How does an antibody grip a surface where acids crowd together, lysines flank them, and a tyrosine and an alanine offer a small oily foothold? Charged groups are comfortable in water, and covering them has a price. That is the problem posed by this largely helical site on small ribosomal subunit protein bS20 from Spirochaetota.

The target: MAIHKSVLKRERQTDVARLRNRIIKSKVHTAKLRLEQAIISKDKEDSYARLSTFMSEVDKSVKRGIFQRNKGARLKSRATKKVKIAFNEMLVK

The starting antibody Fv: VH: DVQLQESGPGLVKPSQSLSLTCTVTGYSITSGAFWNWIRQFPGNELEWMGYIFSTGDTDYNPSLKSRISITRDTSKNQFFLQLNPVTTEDTATYYCARVDLRDFTLDYWGQGTLVTVSA VL: DIKMTQSPSLMSASPGEKVTMTCSASSSFSYIYWYQQKPRSSPKPWIYLTSNLASGVPARFSGSGSGTSYSLTISSMEAEDAATYYCQQKYKNLRTFGAGTKLEIK

Backbone model:
């Protein structure tokens, strides 16, 4: 029956999409952990480099449709603020 | 094909300001990299002075922090060193150099410019 | 706490000799870089992150070390290897250079 074949195809497509989304989200998560480790070690240069990598991974994820544009902007803004606060580069008032 | 070139006055009087320009070709200074100033004293000792990152964020050697400023003009693809005030101990060859994000190597250096500070 | 001691300050080697120079850091867990400088030239990247050869560096070069003690080794000296070698520590936000080892050919 055509209904059985279409259900099986839909399930395979859903599984591929789920795995792809997990891999992309994992890259963003790994970049965030790397950034947090650099901040903890008090390495400002490494922290700037890891922030740049994190922002690139977020942008790629937004371009691929994994994150909404506004979510991507918030993630990048929060990460930037965290680095600035950690190294006293921003006055918060 | 990345090239860095220092320019500026070769002679500066004590208590005045030292100002140098680094002109970068073959790579945008806003593309992920650190843009550094390093100097080499007459006895060949090297000193890292500081950097400006591709975002405009800076960091300086603590020994220089009260006297140093690193800035940039992204439209000209240039970054700048100001050291104020200077003494004769600031006589050195000044290099600009790039740090690569992957391994943090000072991978491209300018040819250097000698700055003499004398009364 | 941020001084790098580089030894020897001057050394000579004949072609084919094994050459070893050392760099001591005042604290551990530093990444060590090596730069080669020839007269009237700017430094060139030579070894990065302690043991990795920069692009174009001959395989006869190697870097090693851990903690506070690091070395650069040339397995077989060649005339073109004559230069001054600087080690450079990267510790948190600070880059500190050693005083250099001048290597001459006999």
């Amino acid at each position: 029956m055509a209904i059985h074949k279409s259900v099986l195809k839909r399930e395979r497509q859903t599984d591929v999409a789920r795995l792809r989304n997990r891999i992309i989200k994992s890259k963003v998560h790994t970049a965030k952990l790397r950034l947090e480790q650099a901040i903890i070690s008090k390495d400002k240069e490494d922290s700037y480099a890891r922030l740049s990598t994190f922002m690139s991974e977020v942008d790629k994820s937004v371009k691929r449709g994994i994150f909404q544009r506004n979510k991507g902007a918030r993630l990048k803004s929060r990460a930037t603020k965290k680095v600035k606060i950690a190294f006293n580069e921003m006055l918060v008032k | 094909d990345v090239q860095l070139q220092e320019s500026g006055p070769g002679l500066v009087k004590p208590s005045q300001s030292l100002s140098l320009t680094c002109t970068v070709t073959g790579y945008s200074i806003t593309s992920g990299a650190f843009w550094n100033w390093i100097r080499q004293f007459p006895g060949n000792e090297l000193e890292w002075m500081g950097y400006i990152f591709s975002t405009g964020d800076t960091d300086y050697n603590p020994s220089l922090k009260s006297r140093i400023s690193i800035t940039r003009d992204t439209s000209k693809n240039q970054f700048f060193l100001q050291l104020n005030p200077v003494t004769t101990e600031d006589t050195a060859t000044y290099y600009c150099a790039r740090v690569d994000l992957r391994d943090f190597t000072l991978d491209y250096w300018g040819q250097g410019t000698l700055v003499t500070v004398s009364a | 706490d941020i001084k790098m001691t580089q030894s020897p300050s001057l050394m000579s080697a004949s072609p084919g000799e094994k050459v070893t120079m050392t760099c001591s850091a005042s604290s551990s867990f530093s990444y060590i870089y090596w730069y080669q400088q020839k007269p009237r030239s700017s430094p060139k990247p030579w070894i990065y992150l302690t043991s990795n050869l920069a692009s174009g560096v001959p395989a006869r070069f190697s870097g090693s070390g851990s903690g506070t003690s690091y070395s650069l080794t040339i397995s077989s000296m060649e005339a073109e290897d004559a230069a001054t070698y600087y080690c450079q520590q990267k510790y948190k936000n600070l880059r500190t250079f050693g005083a250099g080892t001048k290597l001459e050919i006999k």

Every structure and outcome here comes from computation, with nothing measured at the bench. Binder residues carry HC or LC for heavy or light chain, unprefixed residues belong to the target, and numbering runs sequentially along each chain. Each candidate is built on the best design so far, the incumbent, and compared with it.

Do HC L101T, HC F104M, LC K90P and LC R95H hurt binding? The leucine rests on A49 and the phenylalanine on E45, D46 and A49. Both basic residues form salt bridges with E45, the lysine also with D43.

Result: Yes, predicted binding suffers badly, and no reliable pose emerges. Losing two positive charges beside the acids is a plausible cause, though the four swaps cannot be separated.

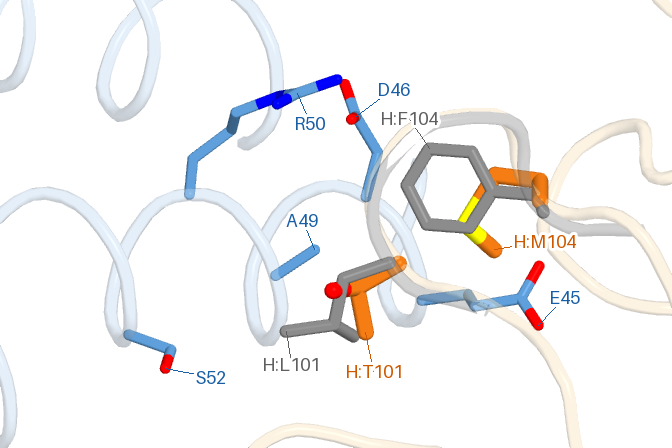
HC F104M and HC L101T overlaid on the earlier pose near E45, D46 and A49, with old side chains gray, new ones orange and target residues blue. In every panel, a dashed line is a polar contact in that particular model; only those that persist from model to model count as bonds in the text.

Would ordering HC T58N with HC F104E give us a better binder? The threonine's backbone hydrogen-bonds to K44, while the phenylalanine covers E45, D46 and A49.

Result: No, the prediction is a roughly equivalent binder, so the incumbent stays. The K44 bond survives, and the glutamate touches D46, close to the like charges of D43, E45 and D46. New hydrogen bonds, from HC Y51 to E45's backbone and from HC L101's backbone to R50, may offset the repulsion.

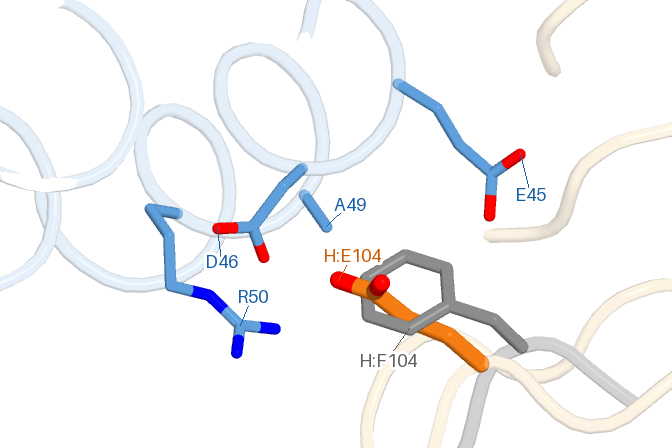
HC F104E beside E45, D46, A49 and R50.

Does LC N93F leave affinity intact? The asparagine lies against K44 and hydrogen-bonds to its backbone.

Result: No, predicted affinity drops, and the pose becomes uncertain. A phenyl ring cannot make that bond and may be too bulky here.

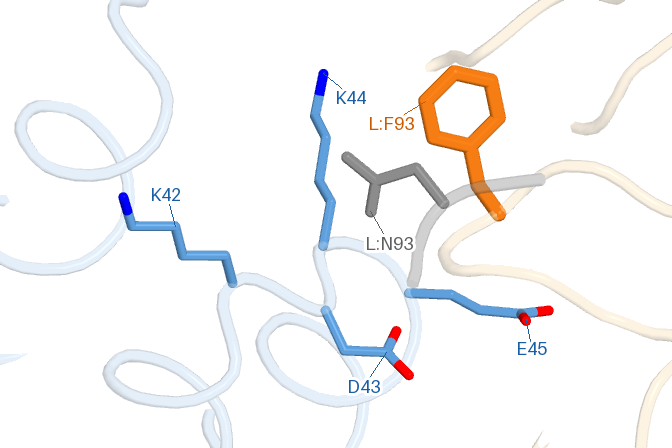
LC N93F beside K42, D43, K44 and E45.

Can HC F34W with HC F104G be regarded as beneficial? Both phenylalanines touch E45 and A49, the first also reaching Y48 and the second D46.

Result: No, the pair is computed to be highly detrimental, with no settled pose. Enlarging one ring while deleting the other probably spoils their shared fit around A49.

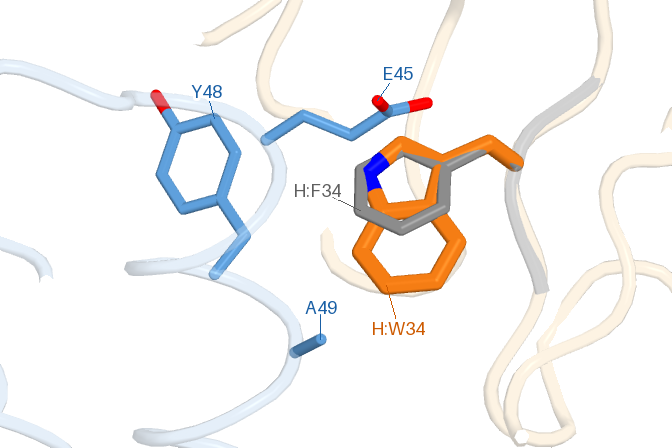
HC F34W overlaid on the earlier pose near E45, Y48 and A49.

How do HC F34L, HC L101F, LC K92E and LC N93Y affect the bound state? The original HC pair covers E45, Y48 and A49, the lysine touches K42, and the asparagine bonds to K44's backbone.

Result: The modelled bound state is greatly destabilised. Without a trustworthy pose, contacts cannot explain why, although a ring at LC 93 has already cost something alone.

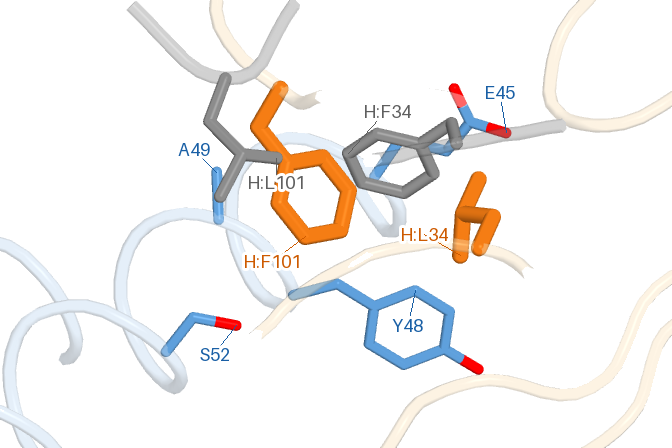
HC L101F and HC F34L near E45, Y48, A49 and S52.

Does HC V99N hurt binding? This valine, in the third HC binding loop, only grazes E45.

Result: No, it helps predicted binding, and this candidate becomes the incumbent. The asparagine hydrogen-bonds to E45, and HC L101's backbone gains a bond to R50. An amide of similar size likely gives the carboxylate a partner that valine cannot supply.

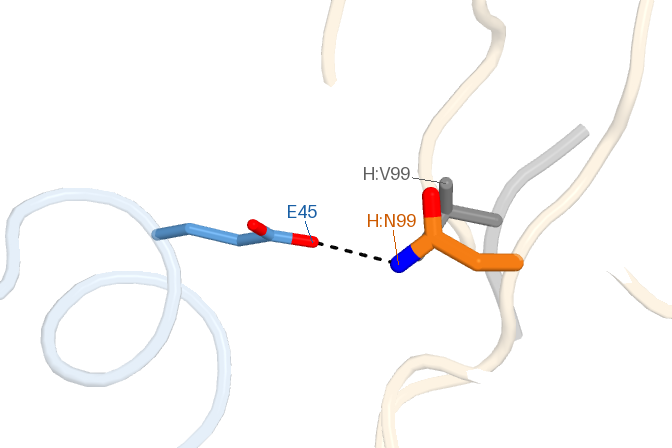
HC V99N beside E45.

Would HC F104W with LC K90T be a better binder to order? The phenylalanine lies across E45, D46 and A49; the lysine pairs with D43 and leans on E45.

Result: No, expect a much worse binder, with no dependable pose. The larger ring may crowd the helix, or the lost positive charge may matter more.

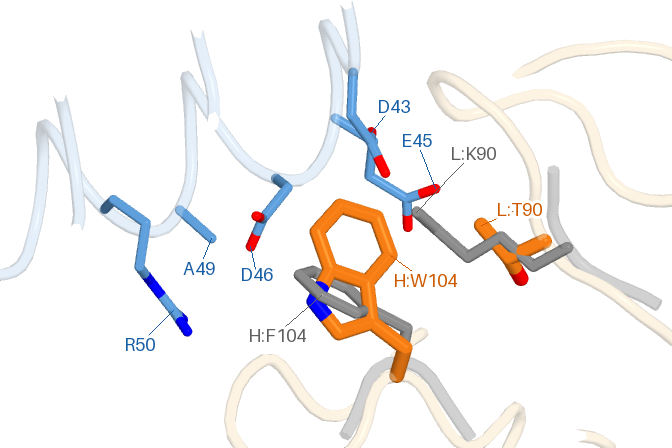
HC F104W and LC K90T overlaid on the earlier pose near D43, E45, D46 and A49.

Do HC R102D and LC N93G leave affinity intact? The arginine brushes R50, and the asparagine rests against K44.

Result: Predicted affinity actually increases, and both swaps are kept. The glycine's backbone hydrogen-bonds to D43, while the aspartate still only skims R50. Glycine may let the loop settle closer, and the charge reversal may ease repulsion from R50; either could account for the gain.

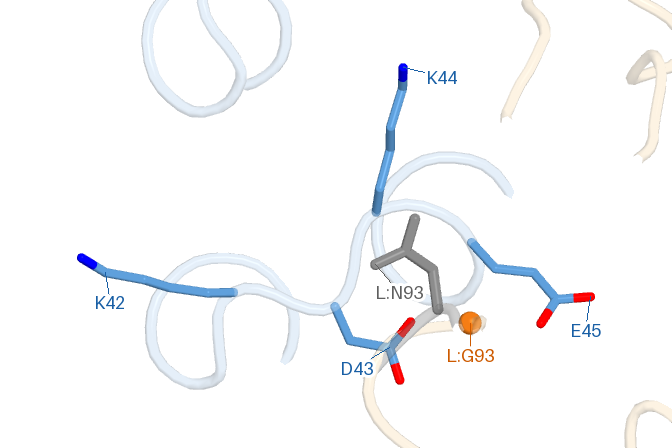
LC N93G beside K42, D43, K44 and E45.

Are HC F53Y, HC D102R, LC K90R and LC G93S beneficial for engaging the target? In order, the current residues contact Y48, graze R50, pair with D43 and E45, and bond to D43 through the backbone.

Result: No, they are predicted to be severely detrimental, and the binder finds no clear placement. Changing both newly altered positions is one suspect, the hydroxyl added near Y48 another.

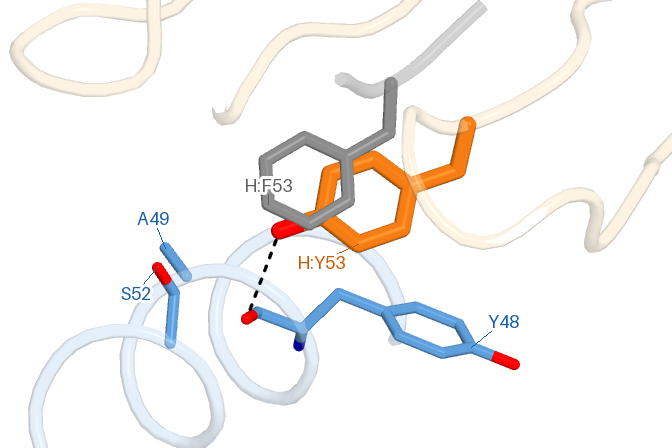
HC F53Y beside Y48, A49 and S52.

What does LC K90R alone do to the bound state? The lysine bridges D43 and E45 and presses against the latter.

Result: Its computed stability is essentially unaltered, so the incumbent stays. Arginine keeps both salt bridges, and HC D102 gains one with R50. Either positive side chain appears to serve.

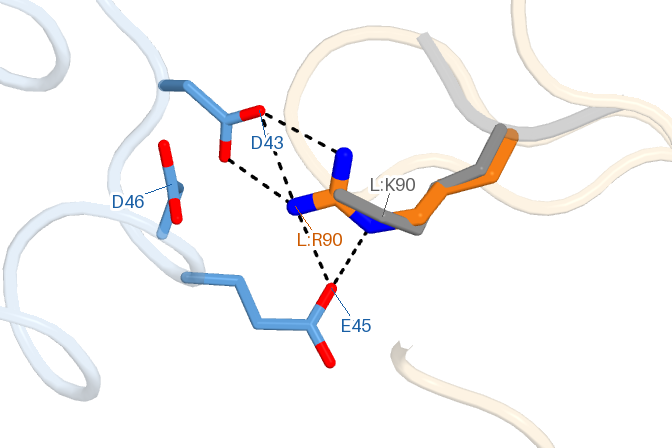
LC K90R beside D43, E45 and D46.

Do HC F34R, HC D57Y, HC T58W and HC F104I hurt binding? The phenylalanines together cover E45, D46, Y48 and A49. The aspartate touches Y48 and pairs with K84, and the threonine's backbone holds K44.

Result: Yes, modelled binding falls sharply, leaving no credible pose. So much reshaping probably disrupts the packing, but no single swap can be blamed.

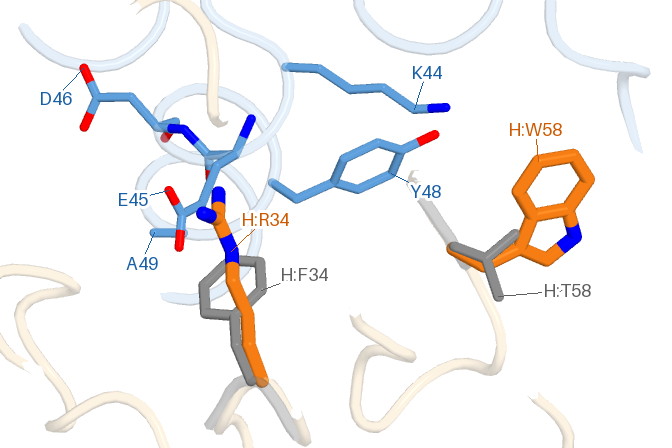
HC F34R and HC T58W overlaid on the earlier pose near K44, E45, Y48 and A49.

Would ordering LC K90R with LC R95S improve on our binder? Both existing residues form salt bridges with E45, and the lysine also reaches D43.

Result: No, the prediction is a far worse binder whose position is unresolved. Because LC K90R alone is neutral, suspicion falls on LC R95S: serine has neither the reach nor the charge to pair with E45 as arginine does.

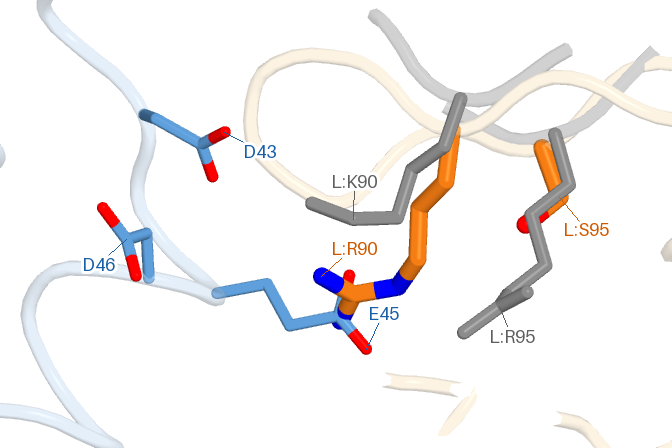
LC K90R and LC R95S overlaid on the earlier pose near D43, E45 and D46.

Does affinity survive HC F34M, HC T58N, HC L101V and HC F104L? The rings span E45, D46, Y48 and A49, the leucine touches A49, and the threonine and leucine backbones bond to K44 and R50 respectively.

Result: No, predicted affinity drops steeply. Both backbone bonds persist, and HC G32 adds one to S52. However, HC M34 misses Y48, HC L104 misses A49, and LC K92 leaves K42, suggesting that the slimmer side chains fit too loosely.

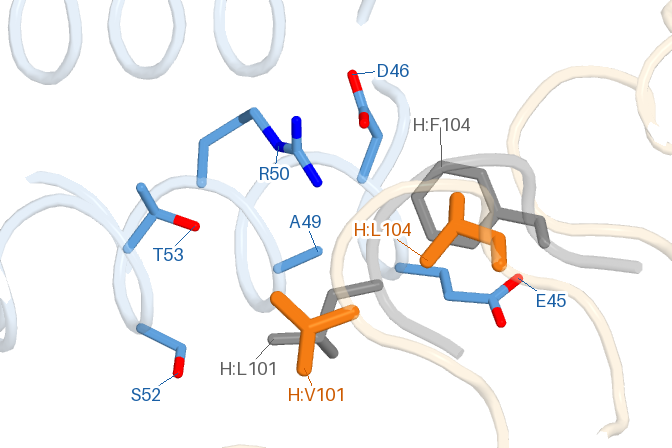
HC F104L and HC L101V near E45, D46, A49 and R50.

Can HC D57V, HC F104H, LC I32V and LC K90R be counted as beneficial? The aspartate meets Y48 and K84, the phenylalanine covers E45, D46 and A49, the isoleucine has no lasting target contact, and the lysine bridges D43 and E45.

Result: Yes, they benefit predicted binding, and all four enter the incumbent. HC H104 hydrogen-bonds to E45 and D46 while lying against both. HC V57 keeps Y48 but gives up the K84 salt bridge, LC R90 keeps both bridges, LC V32 stays off the target, and HC D102 pairs with R50. A polar ring among acids is an attractive explanation, but histidine is never tested alone.

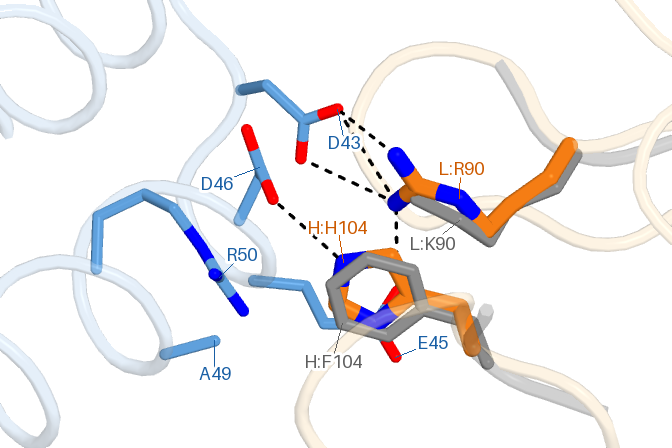
HC F104H and LC K90R near D43, E45, D46 and R50.

How would you characterise the impact of HC F53Q on the bound state? The phenylalanine sits against Y48 and S52.

Result: The modelled complex is destabilised. Yet glutamine hydrogen-bonds to S52 and Y48's backbone, HC F34 regains Y48, HC D59 pairs with K44, and LC G93 bonds to D43 again. The ring's packing seems worth more than these contacts, perhaps because new hydrogen bonds merely replace bonds to water.

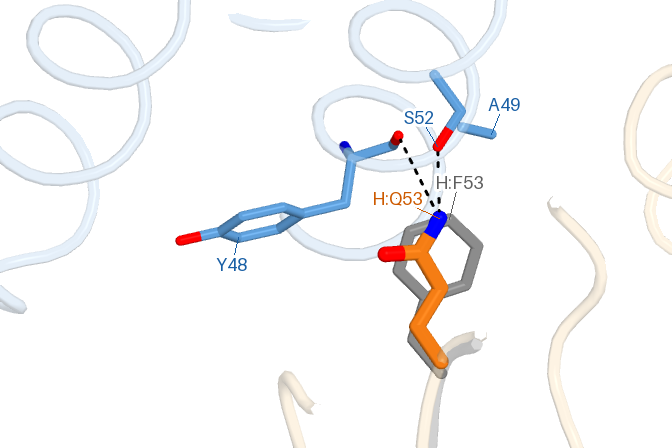
HC F53Q beside Y48, A49 and S52.

Is binding hurt by HC Y51H, HC N99L, HC L101P and LC G93M? The tyrosine touches E45 and the asparagine bonds to it. The leucine meets A49 and, through its backbone, R50; the glycine now only brushes D43 and E45.

Result: Yes, predicted binding is far weaker, and no convincing pose forms. Leucine cannot hydrogen-bond to E45 as asparagine does, and proline may distort the loop, but their shares are unknown.

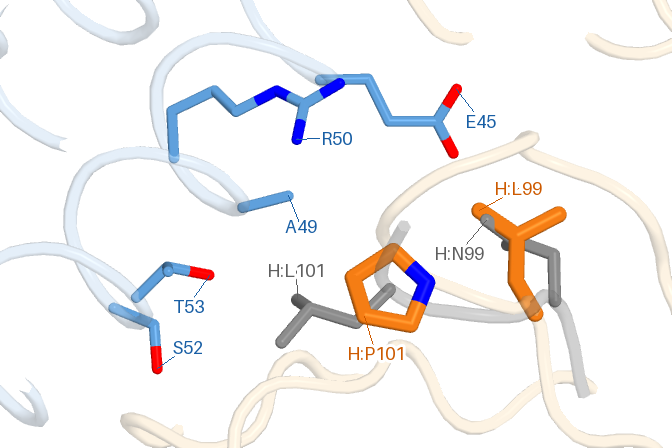
HC L101P and HC N99L overlaid on the earlier pose near E45, A49 and R50.

Would we get a better binder by ordering HC F53Y, HC G56R, HC H104Y and LC K92R? The phenylalanine contacts Y48 and S52, the glycine has no consistent partner, the histidine bonds to E45 and D46, and the lysine lies along K42 and D43.

Result: No, a much worse one is expected. The binder docks differently, with HC Y53 on I40 and HC Y104 on I85 and A86. LC R92 scarcely reaches K42, and HC R56 remains unengaged. The larger rings may no longer fit the original site.

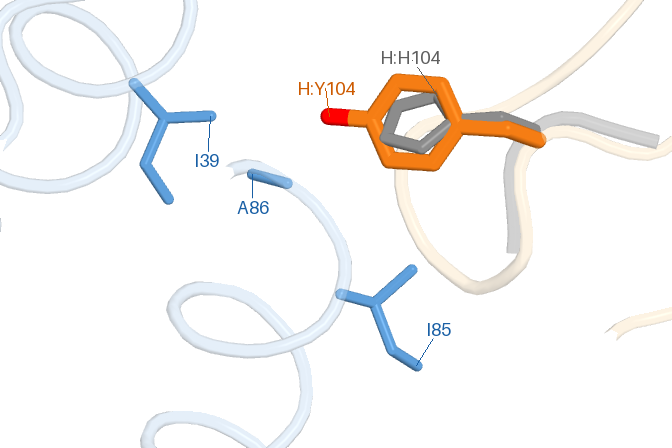
HC H104Y near I39, I85 and A86, with the old binder overlaid on the new pose.

Do HC D103Y, HC H104I, LC V32I and LC G93S leave affinity intact? The aspartate and valine make no stable target contact, the histidine bonds to E45 and D46, and the glycine skims D43 and E45.

Result: No, computed affinity plunges, and the pose is in doubt. Isoleucine cannot replace histidine's hydrogen bonds, and serine may restrict the LC loop, though neither effect is isolated.

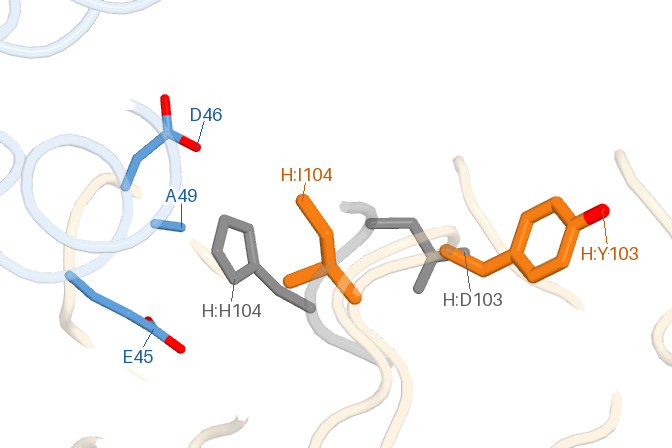
HC H104I and HC D103Y overlaid on the earlier pose near E45, D46 and A49.

The best design therefore carries HC D57V, HC V99N, HC R102D, HC F104H, LC I32V, LC K90R and LC N93G. It is predicted to bind far better than the start, with moderate confidence in the modelled interface.

Its sequence: VH: DVQLQESGPGLVKPSQSLSLTCTVTGYSITSGAFWNWIRQFPGNELEWMGYIFSTGVTDYNPSLKSRISITRDTSKNQFFLQLNPVTTEDTATYYCARNDLDDHTLDYWGQGTLVTVSA VL: DIKMTQSPSLMSASPGEKVTMTCSASSSFSYVYWYQQKPRSSPKPWIYLTSNLASGVPARFSGSGSGTSYSLTISSMEAEDAATYYCQQRYKGLRTFGAGTKLEIK

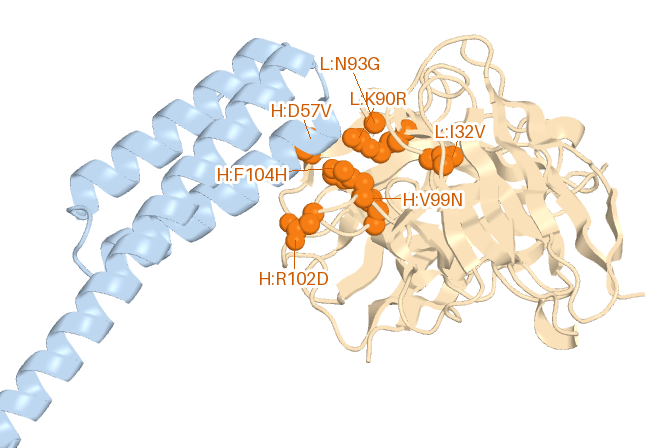
The whole final complex, with the target pale blue, the binder pale orange and side chains that differ from the start as orange spheres.

So what does this target want? The predictions favor surrounding D43, E45 and D46 with positive charges and hydrogen-bond donors: arginine at LC 95, lysine or arginine at LC 90, and asparagine at HC 99. They also favor histidine at HC 104, aspartate at HC 102 facing R50, and glycine at LC 93, although these three are supported only in combination with other swaps.

Around that polar centre, they favor aromatic packing, with HC F34 and HC Y51 against E45 and HC F53 against Y48 and S52. HC L101 covers A49, and the backbones of HC T58 and HC L101 hold K44 and R50. They disfavor removing the LC charges that face the acids, placing a bulky ring at LC 93, replacing the rings at HC 34 and HC 104 together, and trading the ring at HC 53 for an amide, even one that makes more hydrogen bonds.